The target was a FeoA family protein from Chloroflexales, possibly just one domain of it. The site combined a strand available for backbone pairing with the helices and loops on either side.

Target sequence: MHSHNTLPLMFVGQGVRARLVGISGSQRTAHRLAELGFVPGVELSVVADSGSALMVAVGDTRLALGYPLAQALLVAVLEKGAS

Starting minibinder, 94 residues: GVDVDKLLKVDNVSDKVKNKVKEVLDEAFKEDPALGKAVGAVILINDGDSPESKNIGDEILAIVLSKKFKPSQIKPVLDLGEKIWKAIEDVLAQ

Backbone model:
């Protein structure tokens, strides 16, 4: 299990790169997120945080996510290595 | 212009919530047409047992941005998300 150094996306700092590890929501939520590109292993980053919503980049796509959704996305930060 | 009916994608969401969100989007895009071009889709999912759930924690909102999105629109898009969220809260509290 890749729980070491994992945290909800909402706690990742602006500009920090991360990799999706898992989704803590229901299967309905996980399925819809996968359709948007949120599959385990995908690289993503936080573009902006308004205090109630996050803007996120996944590949060439940008999304604004409400905090309940941002809490469901569990990620590992990629700050340790050049990538 | 922007076709809000095609932009708004819902799953397990009551008509009352869906229609309110549509009103917010229609008004926002009328006031700021550039914002309507920046938004590619609005995804709204009720993760509860039924669409009549009043638990705000079950509502999932994502705004997918189009290729016409520009960095100057980050704040307007986040503000739109806040307006949508507040409208959902108001409907569920009724």
């Amino acid at each position: 299990m890749h729980s070491h150094n994992t945290l909800p996306l909402m706690f990742v700092g602006q500009g920090v790169r991360a990799r999706l590890v898992g989704i803590s929501g229901s299967q309905r939520t996980a399925h819809r997120l996968a359709e948007l590109g949120f599959v385990p292993g995908v690289e993503l980053s936080v573009v902006a945080d308004s205090g109630s919503a996050l803007m996120v980049a996944v590949g060439d796509t940008r999304l604004a996510l409400g905090y309940p959704l941002a809490q469901a996305l569990l990620v590992a930060v990629l700050e340790k290595g050049a990538s | 212009g922007v076709d809000v009916d095609k932009l708004l994608k819902v799953d397990n969401v009551s008509d009352k919530v869906k229609n309110k969100v549509k009103e917010v989007l229609d008004e926002a895009f009328k006031e700021d047409p550039a914002l309507g071009k920046a938004v590619g889709a609005v995804i709204l999912i009720n993760d509860g047992d039924s669409p009549e759930s009043k638990n705000i924690g079950d509502e999932i909102l994502a705004i997918v941005l189009s290729k016409k999105f520009k960095p100057s629109q980050i704040k307007p898009v986040l503000d739109l998300g806040e307006k949508i969220w507040k409208a959902i809260e108001d409907v569920l509290a009724q």

All structures and effects on binding described here were computed, not measured.

In the starting model, the binder's third strand paired with the target through backbone hydrogen bonds, from binder Leu61, Ile63 and Leu65 to target Gly66, Ala64 and Arg62, respectively. The binder's third helix covered target Met55, while binder Asp11, Asn12, Ile45 and Asp47 faced the target helix carrying Arg28 and Arg32. This design was the first running best, and all mutations below were in the binder.

## Variant 1

Model output for p.Asp47Glu + p.Gly48Lys + p.Leu61Val + p.Leu78Lys: greatly impaired predicted binding.

The binder could not be placed reliably, so only the old contacts offered clues. Binder Leu78 had rested against target Ser50, Ala53 and Met55, a largely nonpolar patch where lysine's charge may have been unwelcome. Lengthening binder Asp47 could also have disturbed its hydrogen bonds to target Ser26 and Thr29.

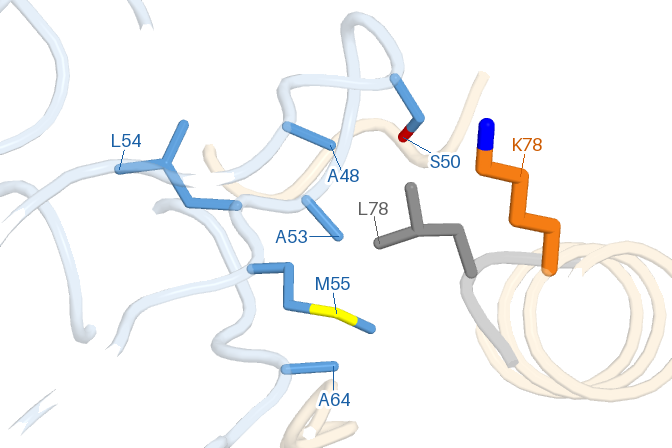
The p.Leu78Lys mutation is overlaid on the earlier pose, with the old side chain gray, the new one orange and target residues, including Ser50, Ala53 and Met55, blue. Dashes in these pictures mark polar contacts in a single prediction; a bond that most other predictions lack is treated as absent in the text.

## Variant 2

From what the model said, p.Asp47Asn + p.Leu61Ser likely diminished binding severely.

Again, no dependable pose emerged. Asparagine resembles aspartate in shape but lacks the charge behind binder Asp47's salt bridge to target Arg28. Binder Leu61 had bonded through its backbone, so any harm from serine may have come indirectly, through a less stable strand.

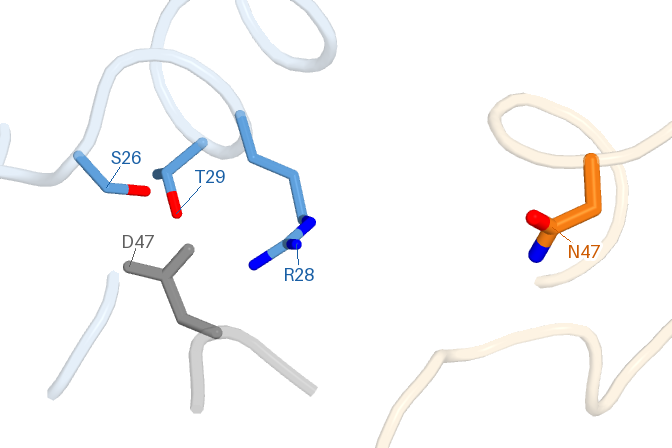
The p.Asp47Asn mutation is overlaid on the earlier pose beside target Ser26, Arg28 and Thr29.

## Variant 3

On the matter of p.Gly57Ile + p.Pro76Ala, predicted binding suffered badly.

Neither binder Gly57, in a loop, nor Pro76, in the third helix, had consistently touched the target, and the new pose was uncertain. Contacts did not explain the loss, although replacing glycine or proline can alter a backbone's preferred shape.

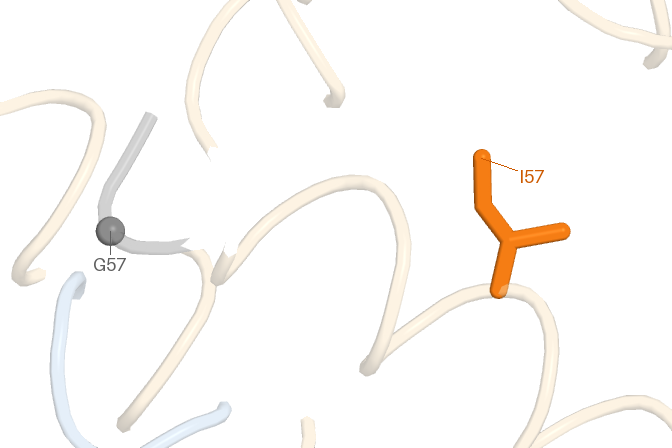
The p.Gly57Ile mutation is overlaid on the earlier pose, with no target residue near enough to draw.

## Variant 4

Model output for p.Asn12Trp + p.Ile45Trp + p.Val64Asp + p.Phe69Ile: impaired predicted binding.

Binder Trp12 stayed against target Arg28, and Trp45, in the second strand, additionally reached target Thr29 and Leu69. However, binder Ile69 only grazed target Met55 and Arg62, which the phenylalanine had covered, and binder Asp64 set a charge against nonpolar target Leu63. Those costs may have outweighed the added contact.

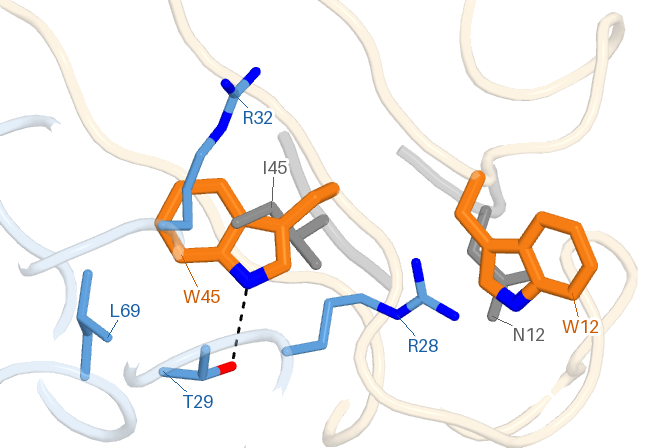
The p.Ile45Trp + p.Asn12Trp mutations appear with target Arg28, Thr29, Arg32 and Leu69.

## Variant 5

According to the model, p.Asn12Asp + p.Leu61Arg + p.Ile63Ser + p.Leu65Val likely diminished binding sharply.

The pose shifted, and binder positions 61, 63 and 65 all lost their backbone hydrogen bonds to the target. A new salt bridge from binder Asp12 to target Arg28 apparently could not compensate. Although backbone atoms make strand pairing, side chains help hold them in place.

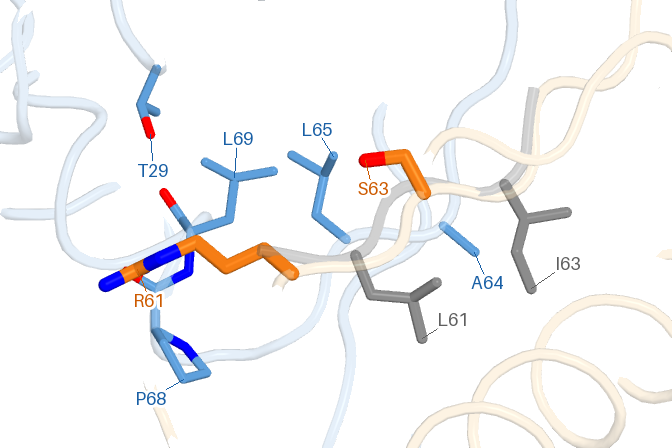
The p.Leu61Arg + p.Ile63Ser mutations appear with target Thr29, Ala64, Leu65, Pro68 and Leu69.

## Variant 6

With p.Ala62Val + p.Gly81Ala, predicted binding improved, and this variant became the running best.

In the pairing strand, binder Ala62 had only skimmed the target, whereas valine nestled against target Leu63 and Leu65. Its branched, nonpolar side chain suits both a strand and a leucine surface. Binder Ala81 brushed target Ala53 and may have steadied the third helix, while binder Ile43 gained contact with target Leu36. Neither mutation was tested alone, and both were carried forward.

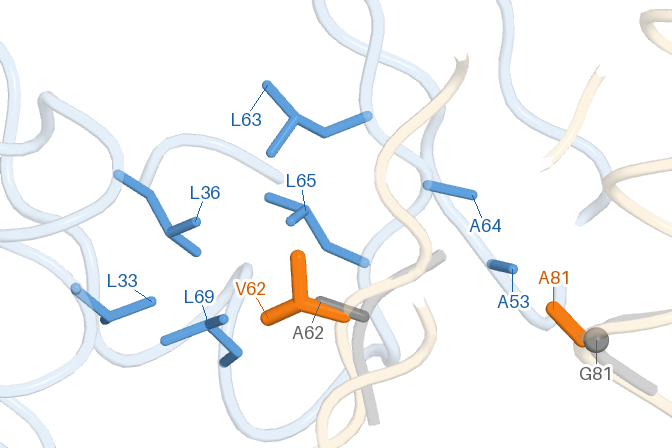
The p.Ala62Val + p.Gly81Ala mutations appear with target residues including Leu36, Ala53, Leu63 and Leu65.

## Variant 7

Model output for p.Asp11Gln + p.Ile63Trp + p.Val64Trp + p.Leu65Ser: much weaker predicted binding.

In the binder's first strand, Gln11 lost the aspartate's salt bridges to target Arg28 and Arg32. Both tryptophans made only glancing contact, and binder position 63 lost its backbone bond to target Ala64. Binder Ser65 kept its backbone bond but no longer covered target Met55. The strand seemed to gain little from bulk alone.

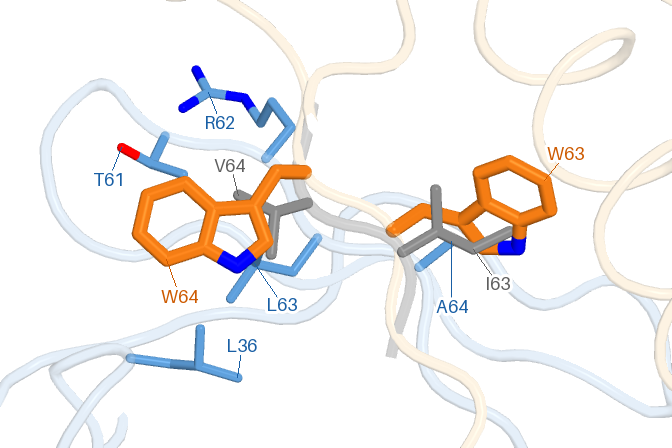
The p.Val64Trp + p.Ile63Trp mutations appear with target Leu36, Thr61, Arg62, Leu63 and Ala64.

## Variant 8

From what the model said, p.Asp11Pro + p.Leu61Ile likely diminished binding.

Binder Ile61 preserved the backbone bond to target Gly66. Binder Pro11 lay against target Arg32 but could not form the aspartate's salt bridges. Lost charge pairing, or proline's poor fit in a strand, was a plausible cause, though the isoleucine could have contributed.

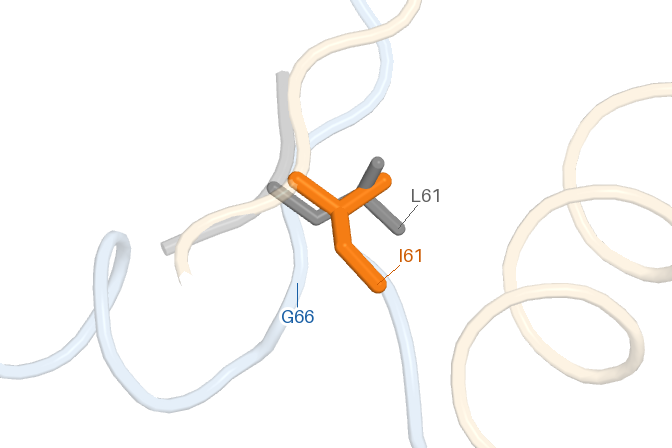
The p.Leu61Ile mutation appears beside target Gly66.

## Variant 9

On the matter of p.Asn46Ser + p.Glu59Ser + p.Leu65Phe + p.Ile74Ala, computed binding suffered heavily.

Binder Phe65 extended onto target Leu63 and Ala64, but binder Ile63 lost its packing against that alanine, suggesting crowding. Binder Ala74 still touched target Met55, while binder Val77 no longer did. Binder position 46 also lost its backbone hydrogen bond to target Arg28, and position 59 remained peripheral.

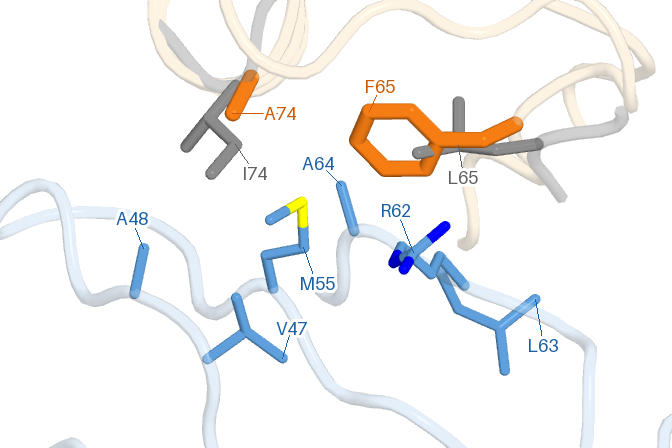
The p.Leu65Phe + p.Ile74Ala mutations appear with target residues including Met55, Arg62, Leu63 and Ala64.

## Variant 10

Model output for p.Asn12Gln + p.Asn46Glu + p.Asp47Ser + p.Phe69Ser: impaired predicted binding.

Binder positions 12 and 46 loosened or lost their hold on target Arg28, and the shorter Ser47 gave up the hydrogen bonds to target Ser26 and Thr29. Binder Ser69 hydrogen-bonded to target Arg62 but lacked the ring that had covered target Met55. The new polar contacts apparently did not repay these losses.

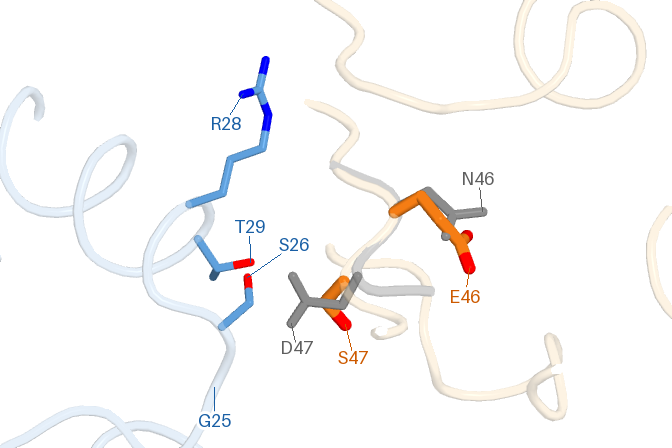
The p.Asp47Ser + p.Asn46Glu mutations appear with target Gly25, Ser26, Arg28 and Thr29.

## Variant 11

Judging by the model, p.Lys20Arg + p.Gly57Tyr + p.Ile60Phe + p.Ile74Val likely enhanced binding, and all four mutations joined the running best.

Binder Ile60 had leaned on target Leu69, whereas phenylalanine also reached target Thr29, Pro68 and Ala72. Binder Tyr57 settled against target Pro68, which the glycine had scarcely met. Aromatic rings sit well against proline and leucine, making this coverage a plausible source of the gain, although no mutation was isolated. Binder Val74 maintained contact with target Met55, and binder Arg20, in the first helix, stayed outside the interface.

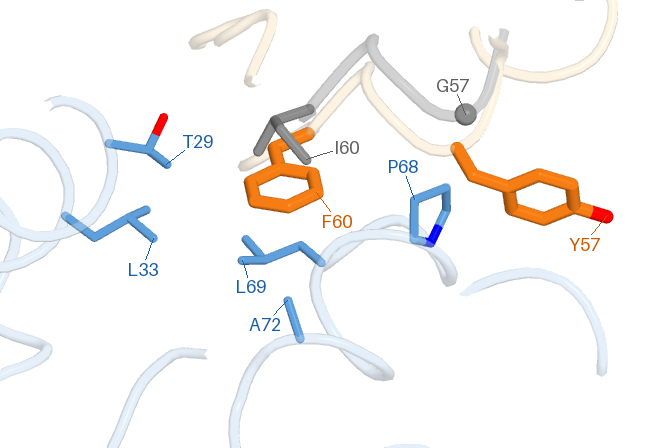
The p.Ile60Phe + p.Gly57Tyr mutations appear with target Thr29, Leu33, Pro68, Leu69 and Ala72.

## Variant 12

With p.Ile43Leu + p.Ile45Asp, predicted binding suffered severely.

The model found no trustworthy placement. In the binder's second strand, Ile43 had contacted target Leu36, and Ile45 had contacted target Thr29 and Leu33. Aspartate is costly to pull out of water onto such a surface, so it was the likelier culprit, though leucine's different shape might also have mattered.

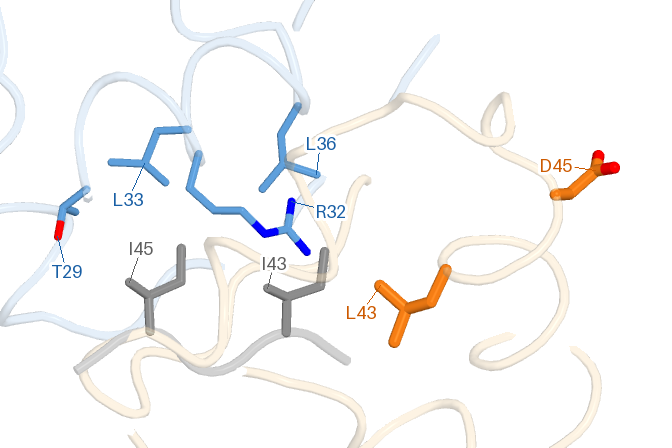
The p.Ile45Asp + p.Ile43Leu mutations are overlaid on the earlier pose near target Thr29, Arg32, Leu33 and Leu36.

## Variant 13

Model output for p.Asp11Ser + p.Phe60Ile + p.Val64Leu + p.Leu78Ile: greatly impaired predicted binding.

Returning binder position 60 to isoleucine surrendered target Thr29, Pro68 and Ala72, leaving only Leu69. Binder Leu64 and Ile78 kept their predecessors' partners, the latter adding target Ala48, and binder position 11 had already become marginal. This pointed toward the missing ring without proving it responsible.

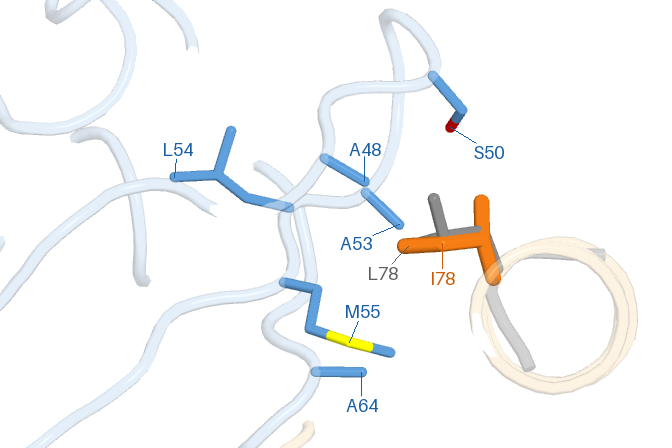
The p.Leu78Ile mutation appears with target residues including Ala48, Ser50, Ala53, Leu54 and Met55.

## Variant 14

From what the model said, p.Asp47Asn + p.Val62Ala + p.Ile63Phe + p.Glu82Lys likely diminished binding by a wide margin.

The new pose was too uncertain to interpret. Previously, binder Asp47 had hydrogen-bonded to target Ser26 and Thr29, and binder Val62 had nestled among target Leu36, Leu63 and Leu65. Neutralizing one and shrinking the other could have weakened both patches. Binder Ile63 and Glu82 had also made contacts, with target Ala64 and Ser52 respectively.

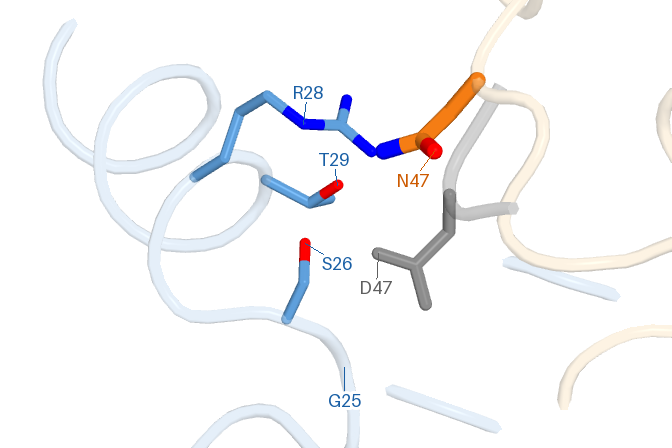
The p.Asp47Asn mutation is overlaid on the earlier pose beside target Gly25, Ser26, Arg28 and Thr29.

## Variant 15

On the matter of p.Tyr57Met + p.Leu78Lys, modelled binding suffered greatly.

Binder Met57 failed to hold the tyrosine's contact with target Pro68. Binder Lys78 retained target Ser50 but withdrew from target Ala53, Leu54 and Met55, consistent with a charge preferring water. Nonpolar contact thus shrank at both positions, and either loss could have mattered.

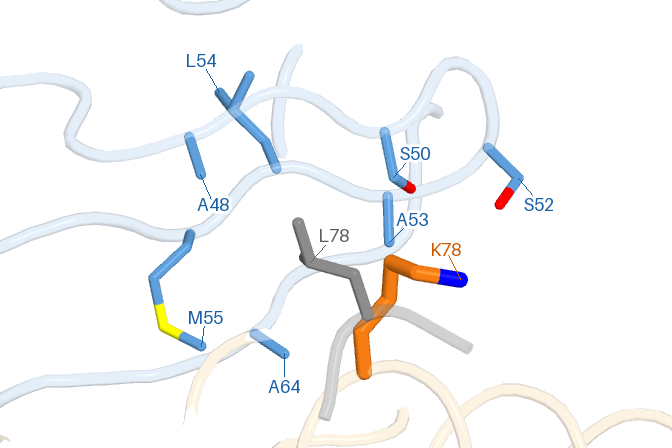
The p.Leu78Lys mutation appears with target residues including Ser50, Ala53, Leu54 and Met55.

## Variant 16

Model output for p.Val74Glu + p.Glu82Ala: essentially unaltered predicted binding, so the running best stayed as it was.

Binder Glu74 still lay against target Met55 and also reached target Ala48, perhaps using its carbon stem while its charged tip remained in water. Binder Ala82 only brushed target Ser52, where the glutamate had rested. Both helix positions seemed tolerant, unless opposing effects had cancelled.

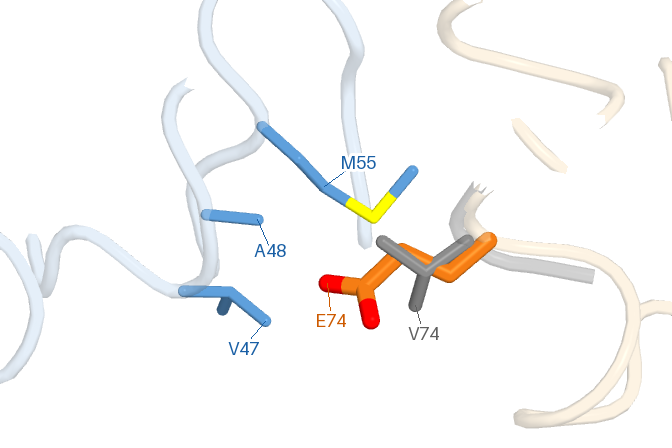
The p.Val74Glu mutation appears with target Val47, Ala48 and Met55.

## Variant 17

According to the model, p.Phe60Tyr + p.Leu61Asn likely diminished binding drastically.

Binder Tyr60 kept none of the phenylalanine's target contacts. Binder Asn61 lost the backbone bond to target Gly66, instead hydrogen-bonding to target Thr29 and touching target Leu69. This end of the strand had apparently rearranged, perhaps because the added hydroxyl fitted poorly or because asparagine disfavored the strand's shape.

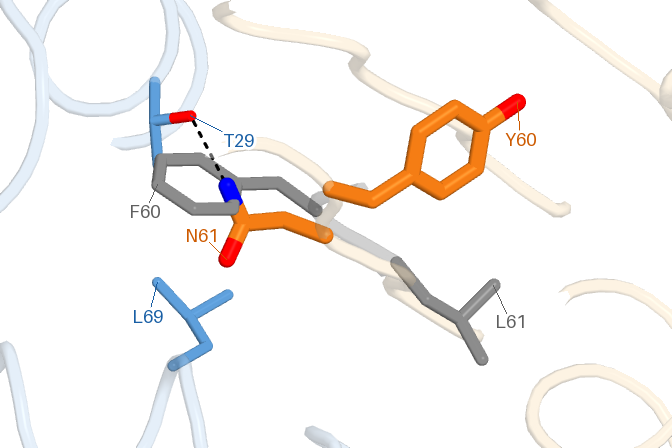
The p.Phe60Tyr + p.Leu61Asn mutations appear near target Thr29 and Leu69, with the old binder overlaid on the new pose.

## The resulting design

The overall best was variant 11, carrying p.Lys20Arg + p.Gly57Tyr + p.Ile60Phe + p.Ala62Val + p.Ile74Val + p.Gly81Ala. It was predicted to bind far better than the start, with a confidently modelled interface.

Final sequence: GVDVDKLLKVDNVSDKVKNRVKEVLDEAFKEDPALGKAVGAVILINDGDSPESKNIYDEFLVIVLSKKFKPSQVKPVLDLAEKIWKAIEDVLAQ

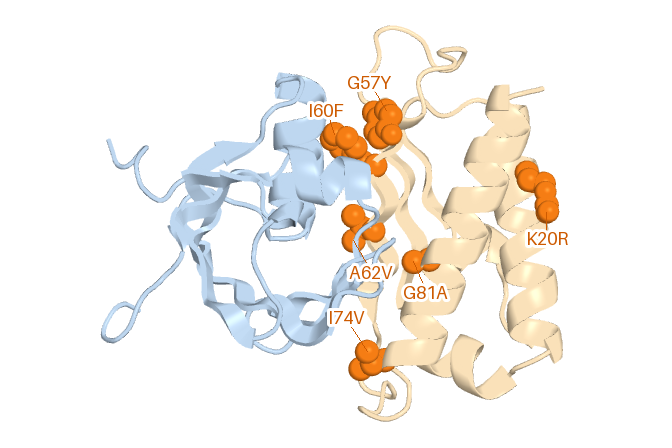
The whole final complex is shown with the target pale blue, the binder pale orange and side chains that differ from the start as orange spheres.

Because mutations always came in groups, the preferences at individual positions remained inferences. The predictions favored a binder strand whose positions 61, 63 and 65 paired with target Gly66, Ala64 and Arg62, supported by medium-sized nonpolar side chains, including a valine at 62 against the target's leucines. Every variant that placed polar or aromatic residues within binder positions 61 to 65 fared worse, as did every variant that replaced Leu61.

Around that strand, the predictions favored nonpolar coverage: binder Tyr57 and Phe60 over the target's Pro68 and Leu69 patch, binder Ile43 and Ile45 against target Leu36 and Leu33, and binder Leu65, Phe69, Val77 and Leu78 around target Met55. They also favored keeping binder Asp47 as a short, charged hydrogen-bond acceptor for target Ser26 and Thr29. Binder positions 74 and 82 appeared more forgiving. The changes to avoid were charges at binder positions 45, 64 and 78, loss of the phenylalanine at 60, and extra bulk that came at the expense of strand pairing.